# Antibody Fv variants against WhiB

The target is the transcriptional regulator WhiB.

Target sequence: MENWRDHAMCRDEDPDLFFPIGNTGPALVQTEQAKAICHRCPVQTRCLEWAMDTGQAIGVWGGTSEAERRSLQRRRARAGRTPG

Starting Fv, with heavy chain (HC) and light chain (LC) each numbered sequentially: VH: EVQLLESGGGLVQPGGSLRLSCAASGFTISEGTMSWVRQAPGKGLEWVSSIRPINGTTYYADSVKGRFTISRDNSKNTLYLQMNSLRAEDTAVYYCARPGQYTSSGPKYGYVWGQGTTVTVSS VL: QAVLTQPASLSASPGASASLTCTLRSGISVGDRSIYWYQQKPGSPPQYLLRYKSDSDKQQGSGVPSRFSGSKDASANAGILLISGLQSEDEADYYCMINRRGRQVFGGGTKLTVL

The two are predicted to dock like this:
């Protein structure tokens, strides 16, 4: 397949599900709902990699929150600078 | 208060072009999906195009693909629809819409439609 | 073959109930997708009524009376908008919508007449 997005399960969902507003209880519930879709998605890993590579700062991507991706980016940057 | 205000409609000959604008207030258009939906006289609603927040991915109905371009200018909080190679069947009221604000508690956003702008394509 | 099919018209009496159907095309299951409903009165833009996916995953639009409710008929592969206690102001066109393959797909609409 040339475009991994064609296999993404979120295409049949309300796209705004993946863009919770705020970080309160309701937004956290929405975030978990969106993550659940991503965890069943056959292209979850590719979606996460794309979001990391392109710096998507907002929304749920590849089963991860904004905060989780910031943590992953920091670990990625450390791994790329691996000391001897 | 959330508002959408369309403009740019008018009378145009077949093959002509128009650019519709939709000014948004009370929310940030880049934070959710924005859509254009049209309604021909005496007919039902027909989805035309959407632009998504995920990566700004654009989608088009088969009837307009290749002729219409949806875009947004986040600095002006404005959605656009560039319509080229217009045909008589494109005659309609064009609404911009936020098709659904997903919320899990009390009213934060409603699904919002503008008042519409009329496009008439007449030979 | 239309993706969503709605009856063109429906009539019901004041105080009664109206059940408006939105049937999905064969090969597209109603079971795990949200069905959105809109009301449109003459000369006005559509207004959002509600979304129904399941009893635990649904949303009433702001200011929409509780006499409007959503459900599904799995055997008919259809979404249902139920309007109970019909009032004259419920006379309108009603549209269903689903998200599919990144697109928004509307039904053809049902004109509800309250006689």
């Amino acid at each position: 397949m040339e475009n991994w997005r064609d296999h993404a399960m979120c295409r049949d969902e309300d796209p705004d599900l993946f863009f919770p507003i705020g970080n309160t209880g309701p937004a956290l519930v929405q975030t978990e709902q969106a993550k659940a879709i991503c965890h069943r998605c056959p292209v979850q890993t590719r979606c996460l990699e794309w979001a990391m590579d392109t710096g998507q700062a907002i929304g749920v991507w590849g089963g991860t929150s904004e905060a989780e991706r910031r943590s992953l980016q920091r670990r990625r940057a450390r791994a790329g600078r691996t000391p001897g | 208060e959330v508002q959408l205000l369309e403009s740019g409609g008018g009378l145009v000959q077949p093959g002509g072009s128009l650019r519709l604008s939709c000014a948004a207030s009370g929310f940030t258009i880049s934070e959710g999906t924005m859509s254009w939906v049209r309604q021909a006289p005496g007919k039902g609603l027909e989805w035309v195009s959407s632009i998504r927040p995920i990566n700004g991915t654009t989608y088009y109905a088969d009837s307009v693909k290749g002729r219409f371009t949806i875009s947004r200018d986040n600095s002006k909080n404005t959605l656009y629809l560039q319509m080229n190679s217009l045909r008589a069947e494109d005659t309609a009221v064009y609404y911009c819409a936020r098709p659904g604000q997903y919320t899990s508690s009390g009213p934060k956003y409603g699904y919002v439609w503008g008042q519409g702008t009329t496009v008439t394509v007449s030979s | 073959q239309a993706v969503l099919t709605q009856p063109a018209s429906l009539s019901a009496s004041p105080g009664a109930s109206a059940s408006l159907t939105c049937t999905l095309r064969s090969g597209i299951s109603v079971g795990d997708r949200s069905i959105y409903w809109y009301q449109q009165k003459p000369g006005s833009p559509p207004q959002y009524l509600l979304r129904y996916k399941s009893d635990s995953d649904k949303q009433q639009g702001s200011g929409v009376p509780s006499r409007f409710s959503g459900s599904k008929d799995a055997s008919a592969n259809a979404g249902i908008l139920l309007i109970s206690g019909l009032q004259s102001e419920d006379e309108a066109d009603y549209y269903c919508m689903i998200n599919r393959r990144g697109r928004q797909v509307f039904g053809g609409g049902t004109k509800l007449t309250v006689l």

Every structure and binding outcome here is a computed prediction, and none has been measured.

## HC P53L

HC P53 in CDR-H2 rests against target F19. The leucine variant is predicted to bind about as well as the start, which stays the running best. Leucine finds no lasting contact and HC R52 leaves target P15, but a new salt bridge from LC D32 to target R40 may compensate.

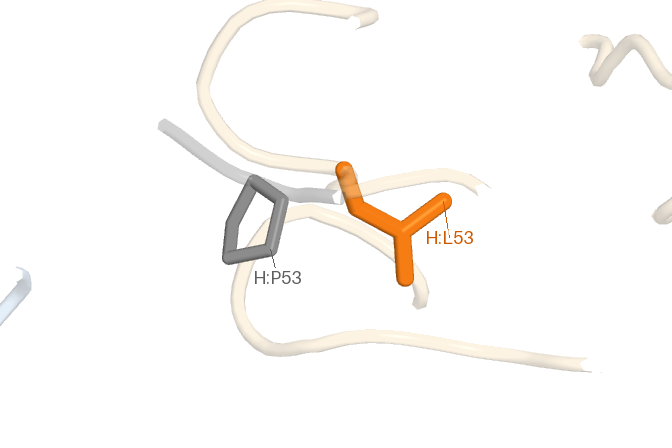
HC P53L, old binder overlaid on the new pose, with the old side chain gray, the new one orange and no target residue (otherwise blue) near enough to draw. In every panel, a dashed line is a polar contact in that particular model; the discussion ignores those that don't recur across predictions.

## HC I54Y

HC I54, next along CDR-H2, also touches target F19. Tyrosine here strengthens the modelled interaction, and this variant becomes the running best. The ring keeps target F19 and reaches target I58, probably covering more of a hydrophobic patch.

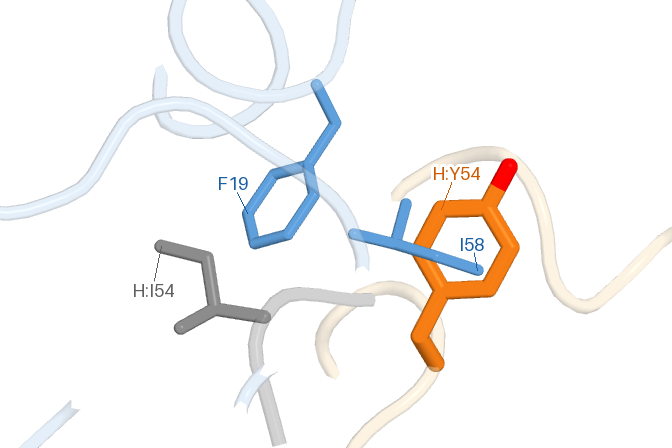
HC I54Y with target F19 and I58, old binder overlaid on the new pose.

## HC T57E

HC T57 in CDR-H2 has no lasting target contact. The predicted call for glutamate is little change in binding. It forms a salt bridge with target R5, and HC S104 gains target P26 and Q30, while LC R101 stops leaning on target R11. These shifts may roughly cancel.

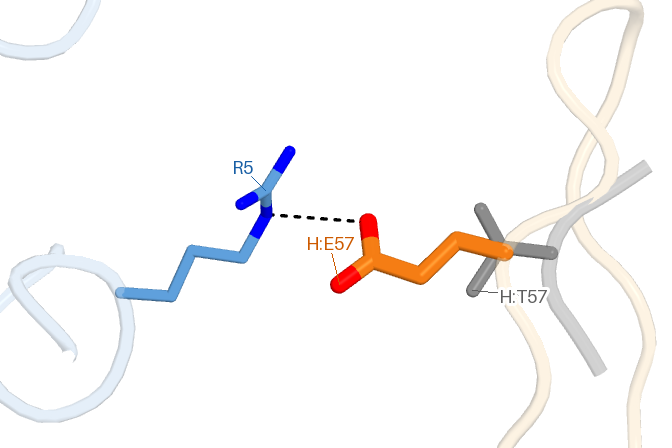
HC T57E with target R5.

## HC G100A

HC G100 in CDR-H3 only grazes target D14 and D16. Alanine leaves predicted binding much as it is. Contact with both aspartates stays marginal, so the methyl group apparently fits without adding anything useful.

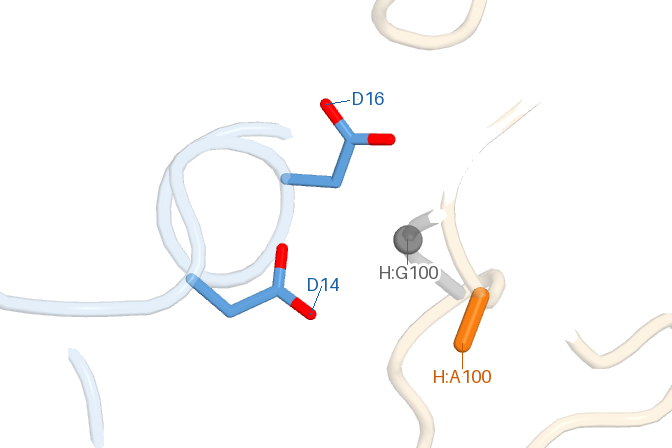
HC G100A with target D14 and D16.

## HC R52G

HC R52 in CDR-H2 lies against target P15. With glycine, computed binding moves neither up nor down appreciably. The P15 contact goes, as does LC R101's packing against target R11. HC S104 may make up for this by meeting target P26 and hydrogen-bonding to target Q30.

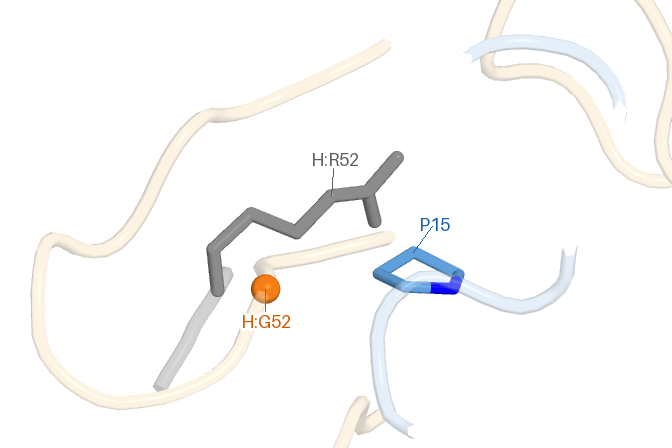
HC R52G with target P15.

## LC R100H

LC R100 in CDR-L3 brushes target R11 and D12. The histidine variant is predicted to be about as good a binder as the running best. Histidine stays just as peripheral, and LC R101 stops resting on target R11. A full positive charge seems unnecessary here.

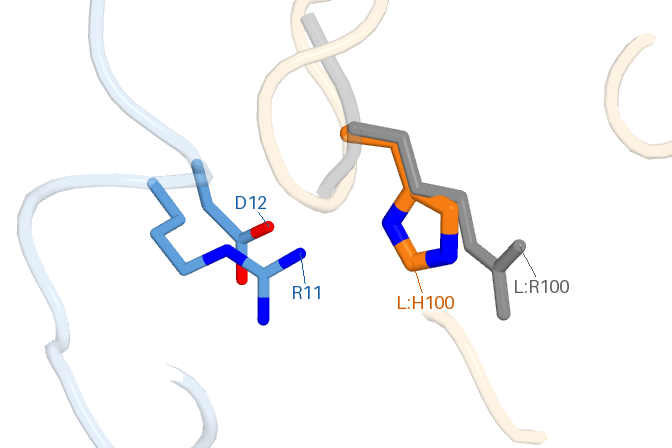
LC R100H with target R11 and D12.

## LC R100W

The same arginine, at the fringe of target R11 and D12, becomes tryptophan. The mutation leaves the modelled interaction essentially alone. Even this large ring only skims those residues, suggesting that the position offers little target surface to cover.

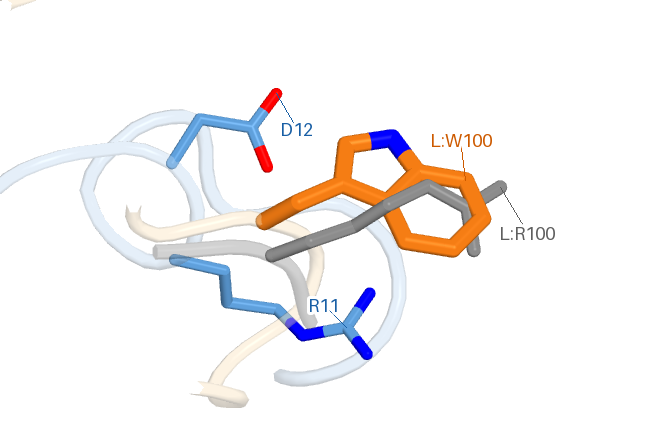
LC R100W with target R11 and D12.

## HC S104Y

In the running best, HC S104 of CDR-H3 touches target V29. For tyrosine, the prediction is no real change in binding. The ring lies along helical target residues P26, V29, Q30 and Q33 and hydrogen-bonds to Q33. HC Y102 loses target Q30, however, so the new contacts may partly replace existing ones.

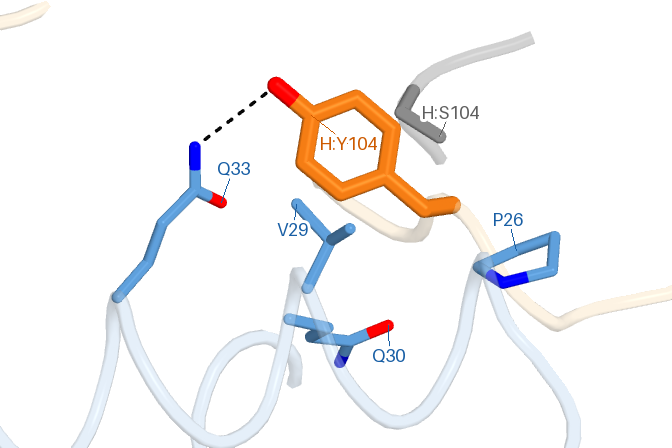
HC S104Y with target P26, V29, Q30 and Q33, old binder overlaid on the new pose.

## LC N99K

LC N99 in CDR-L3 sits against target E13. Lysine weakens predicted binding and is not kept. It contacts target D14 instead and forms a salt bridge there. Possibly that bridge cannot repay both the lost E13 contact and the cost of stripping water from a charged group.

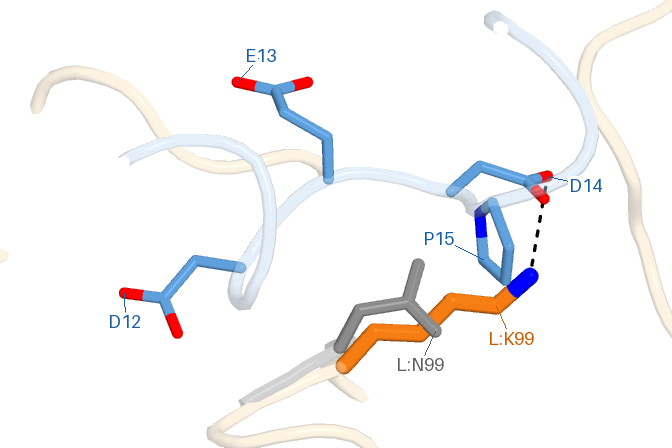
LC N99K with target D12, E13, D14 and P15.

## HC S105L

HC S105 in CDR-H3 contacts target P26. With leucine, computed binding stays about level with the running best. Leucine finds no stable partner, but HC S104 gains a hydrogen bond to the backbone of target I21, perhaps offsetting the loss.

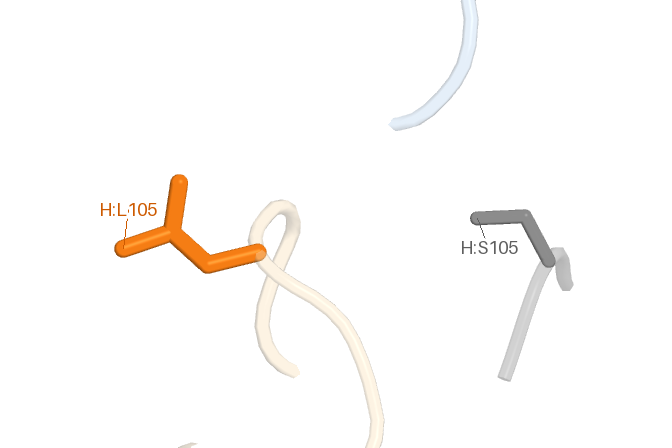
HC S105L, old binder overlaid on the new pose, with no target residue near enough to draw.

## LC R100I

LC R100, in faint contact with target R11 and D12, becomes isoleucine. This variant is predicted to be a worse binder than the running best. Its own contacts stay faint, and LC R101 no longer leans on target R11. Histidine causes that same loss without penalty, so the contacts do not explain the drop. A beta-branched side chain may suit the loop poorly.

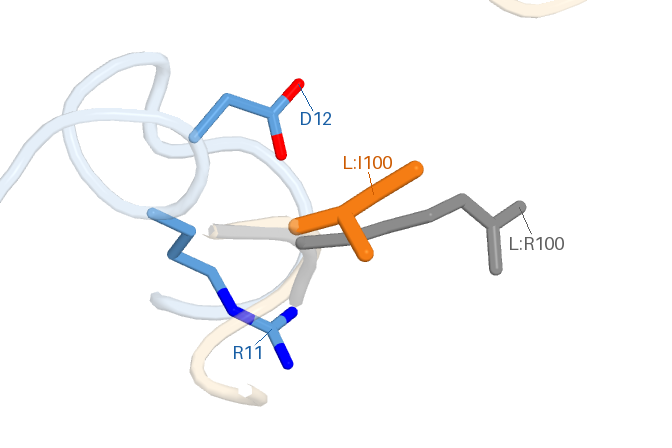
LC R100I with target R11 and D12.

## LC G102Y

LC G102 in CDR-L3 shares a backbone-to-backbone hydrogen bond with target R11. Tyrosine strengthens the predicted interaction and joins HC I54Y in the running best. It keeps that bond, lies against target R5 and R11, and hydrogen-bonds to the R5 backbone. LC R101 gives up packing and a backbone hydrogen bond with target R11. Aromatic rings pair well with arginine, which plausibly outweighs that loss.

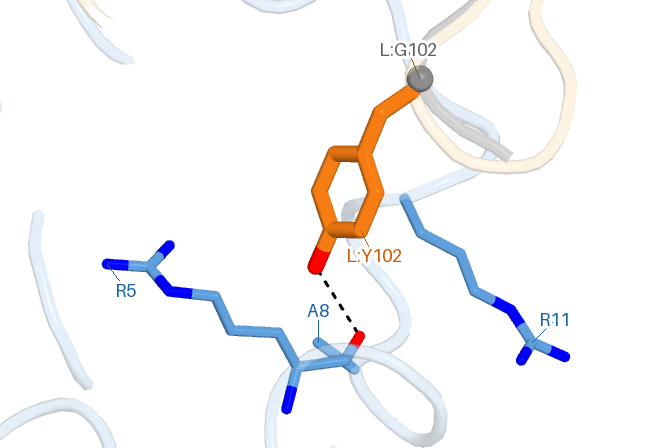
LC G102Y with target R5, A8 and R11.

## LC N99D

LC N99, still against target E13, becomes aspartate. The predicted call is a large reduction in binding, and the mutation is dropped. The variant cannot be placed reliably on the target, so its contacts are unknown. Since aspartate is nearly the shape of asparagine, repulsion from target D12, E13 and D14 is the likely cause.

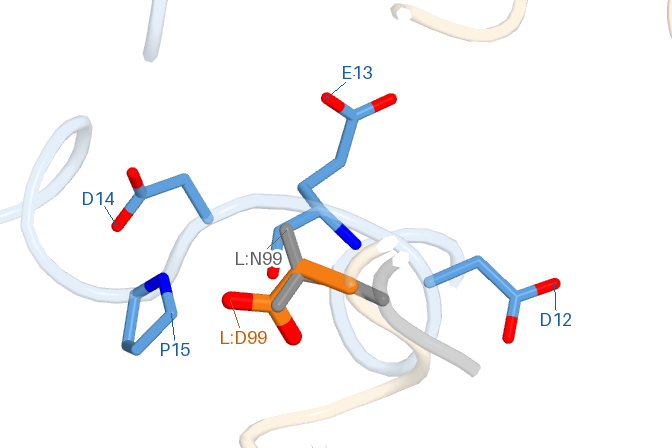
LC N99D laid onto the earlier design's pose, with target D12, E13, D14 and P15.

## LC N99F

The same asparagine beside target E13 now becomes phenylalanine. This leaves predicted binding about as it is. The ring keeps E13 and extends over target D14 and P15. Bulk appears to be tolerated, which points to charge as the problem with lysine and aspartate.

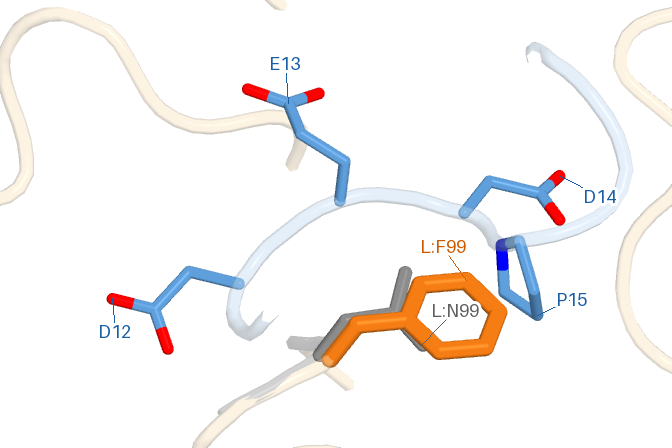
LC N99F with target D12, E13, D14 and P15.

## HC R52K

HC R52, resting on target P15, becomes lysine. Modelled binding hardly moves relative to the running best. Lysine preserves the P15 contact. As glycine is also tolerated, this side chain seems to contribute little that cannot be replaced.

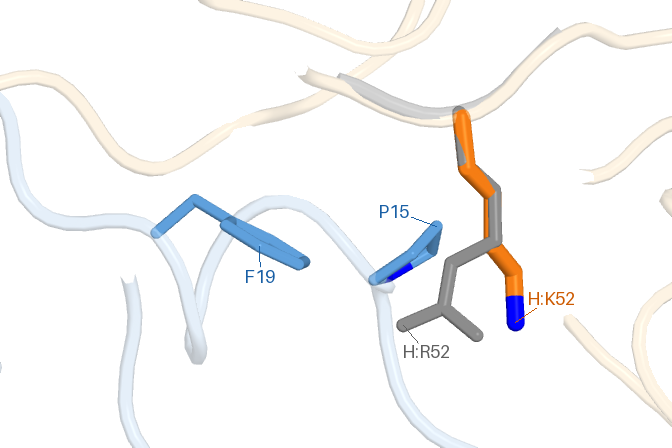
HC R52K with target P15 and F19.

## HC P53N

HC P53, against target F19, becomes asparagine. This variant is predicted to bind less well than the running best and is not kept. Asparagine still touches F19, but HC N55 loses its hydrogen bond to target Q56, HC Y102 leaves target L17, and LC K53 comes near the like charge of target R40. Since leucine is tolerated, the trouble may be a polar group beside F19 that shifts the fit, more than the loss of proline itself.

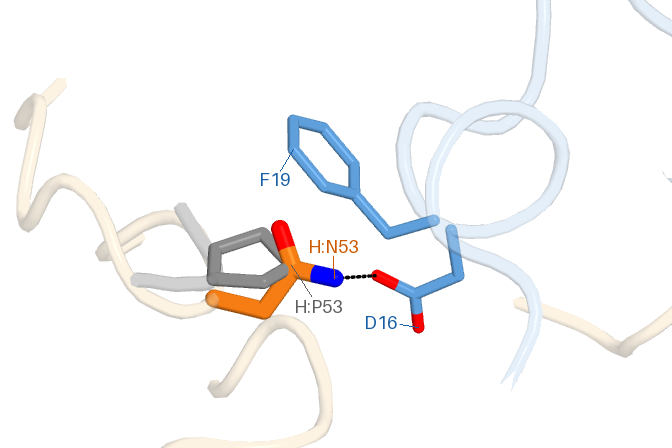
HC P53N with target D16 and F19.

## HC I54Y/LC G102Y

The best design overall carries HC I54Y/LC G102Y and is predicted to bind far better than the start. Its interface is modelled with moderate confidence.

Final sequence: VH: EVQLLESGGGLVQPGGSLRLSCAASGFTISEGTMSWVRQAPGKGLEWVSSIRPYNGTTYYADSVKGRFTISRDNSKNTLYLQMNSLRAEDTAVYYCARPGQYTSSGPKYGYVWGQGTTVTVSS VL: QAVLTQPASLSASPGASASLTCTLRSGISVGDRSIYWYQQKPGSPPQYLLRYKSDSDKQQGSGVPSRFSGSKDASANAGILLISGLQSEDEADYYCMINRRYRQVFGGGTKLTVL

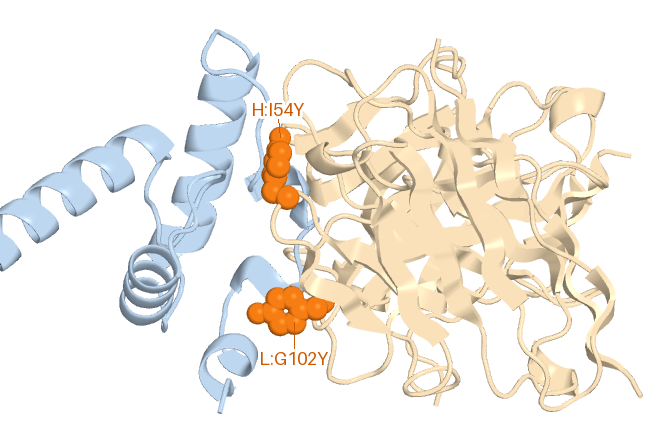
The whole complex, with WhiB pale blue, the Fv pale orange and the HC I54Y/LC G102Y side chains as orange spheres.

## What WhiB wants from a binder

The predictions favor tyrosine at two positions, each supported by a single mutation. HC Y54 covers target F19 and I58, and LC Y102 lies against target R5 and R11. Both keep an existing contact while extending it. Extra contacts alone are not enough, as HC T57E, HC S104Y and LC N99F bring no clear predicted gain.

The target's acidic stretch is met by basic and polar side chains. LC R33 and LC K53 form salt bridges with target D12 and E13, respectively, while LC Y36 and HC T33 hydrogen-bond to target D14 and D16. These positions are not varied, so their importance is inferred from the structures alone.

The predictions also favor an uncharged residue at LC 99 and a nonpolar one at HC 53, whereas HC 52, 100 and 105 tolerate the replacements tried. They argue against isoleucine at LC 100, asparagine at HC 53, lysine at LC 99 and, above all, aspartate at LC 99 beside the acidic stretch.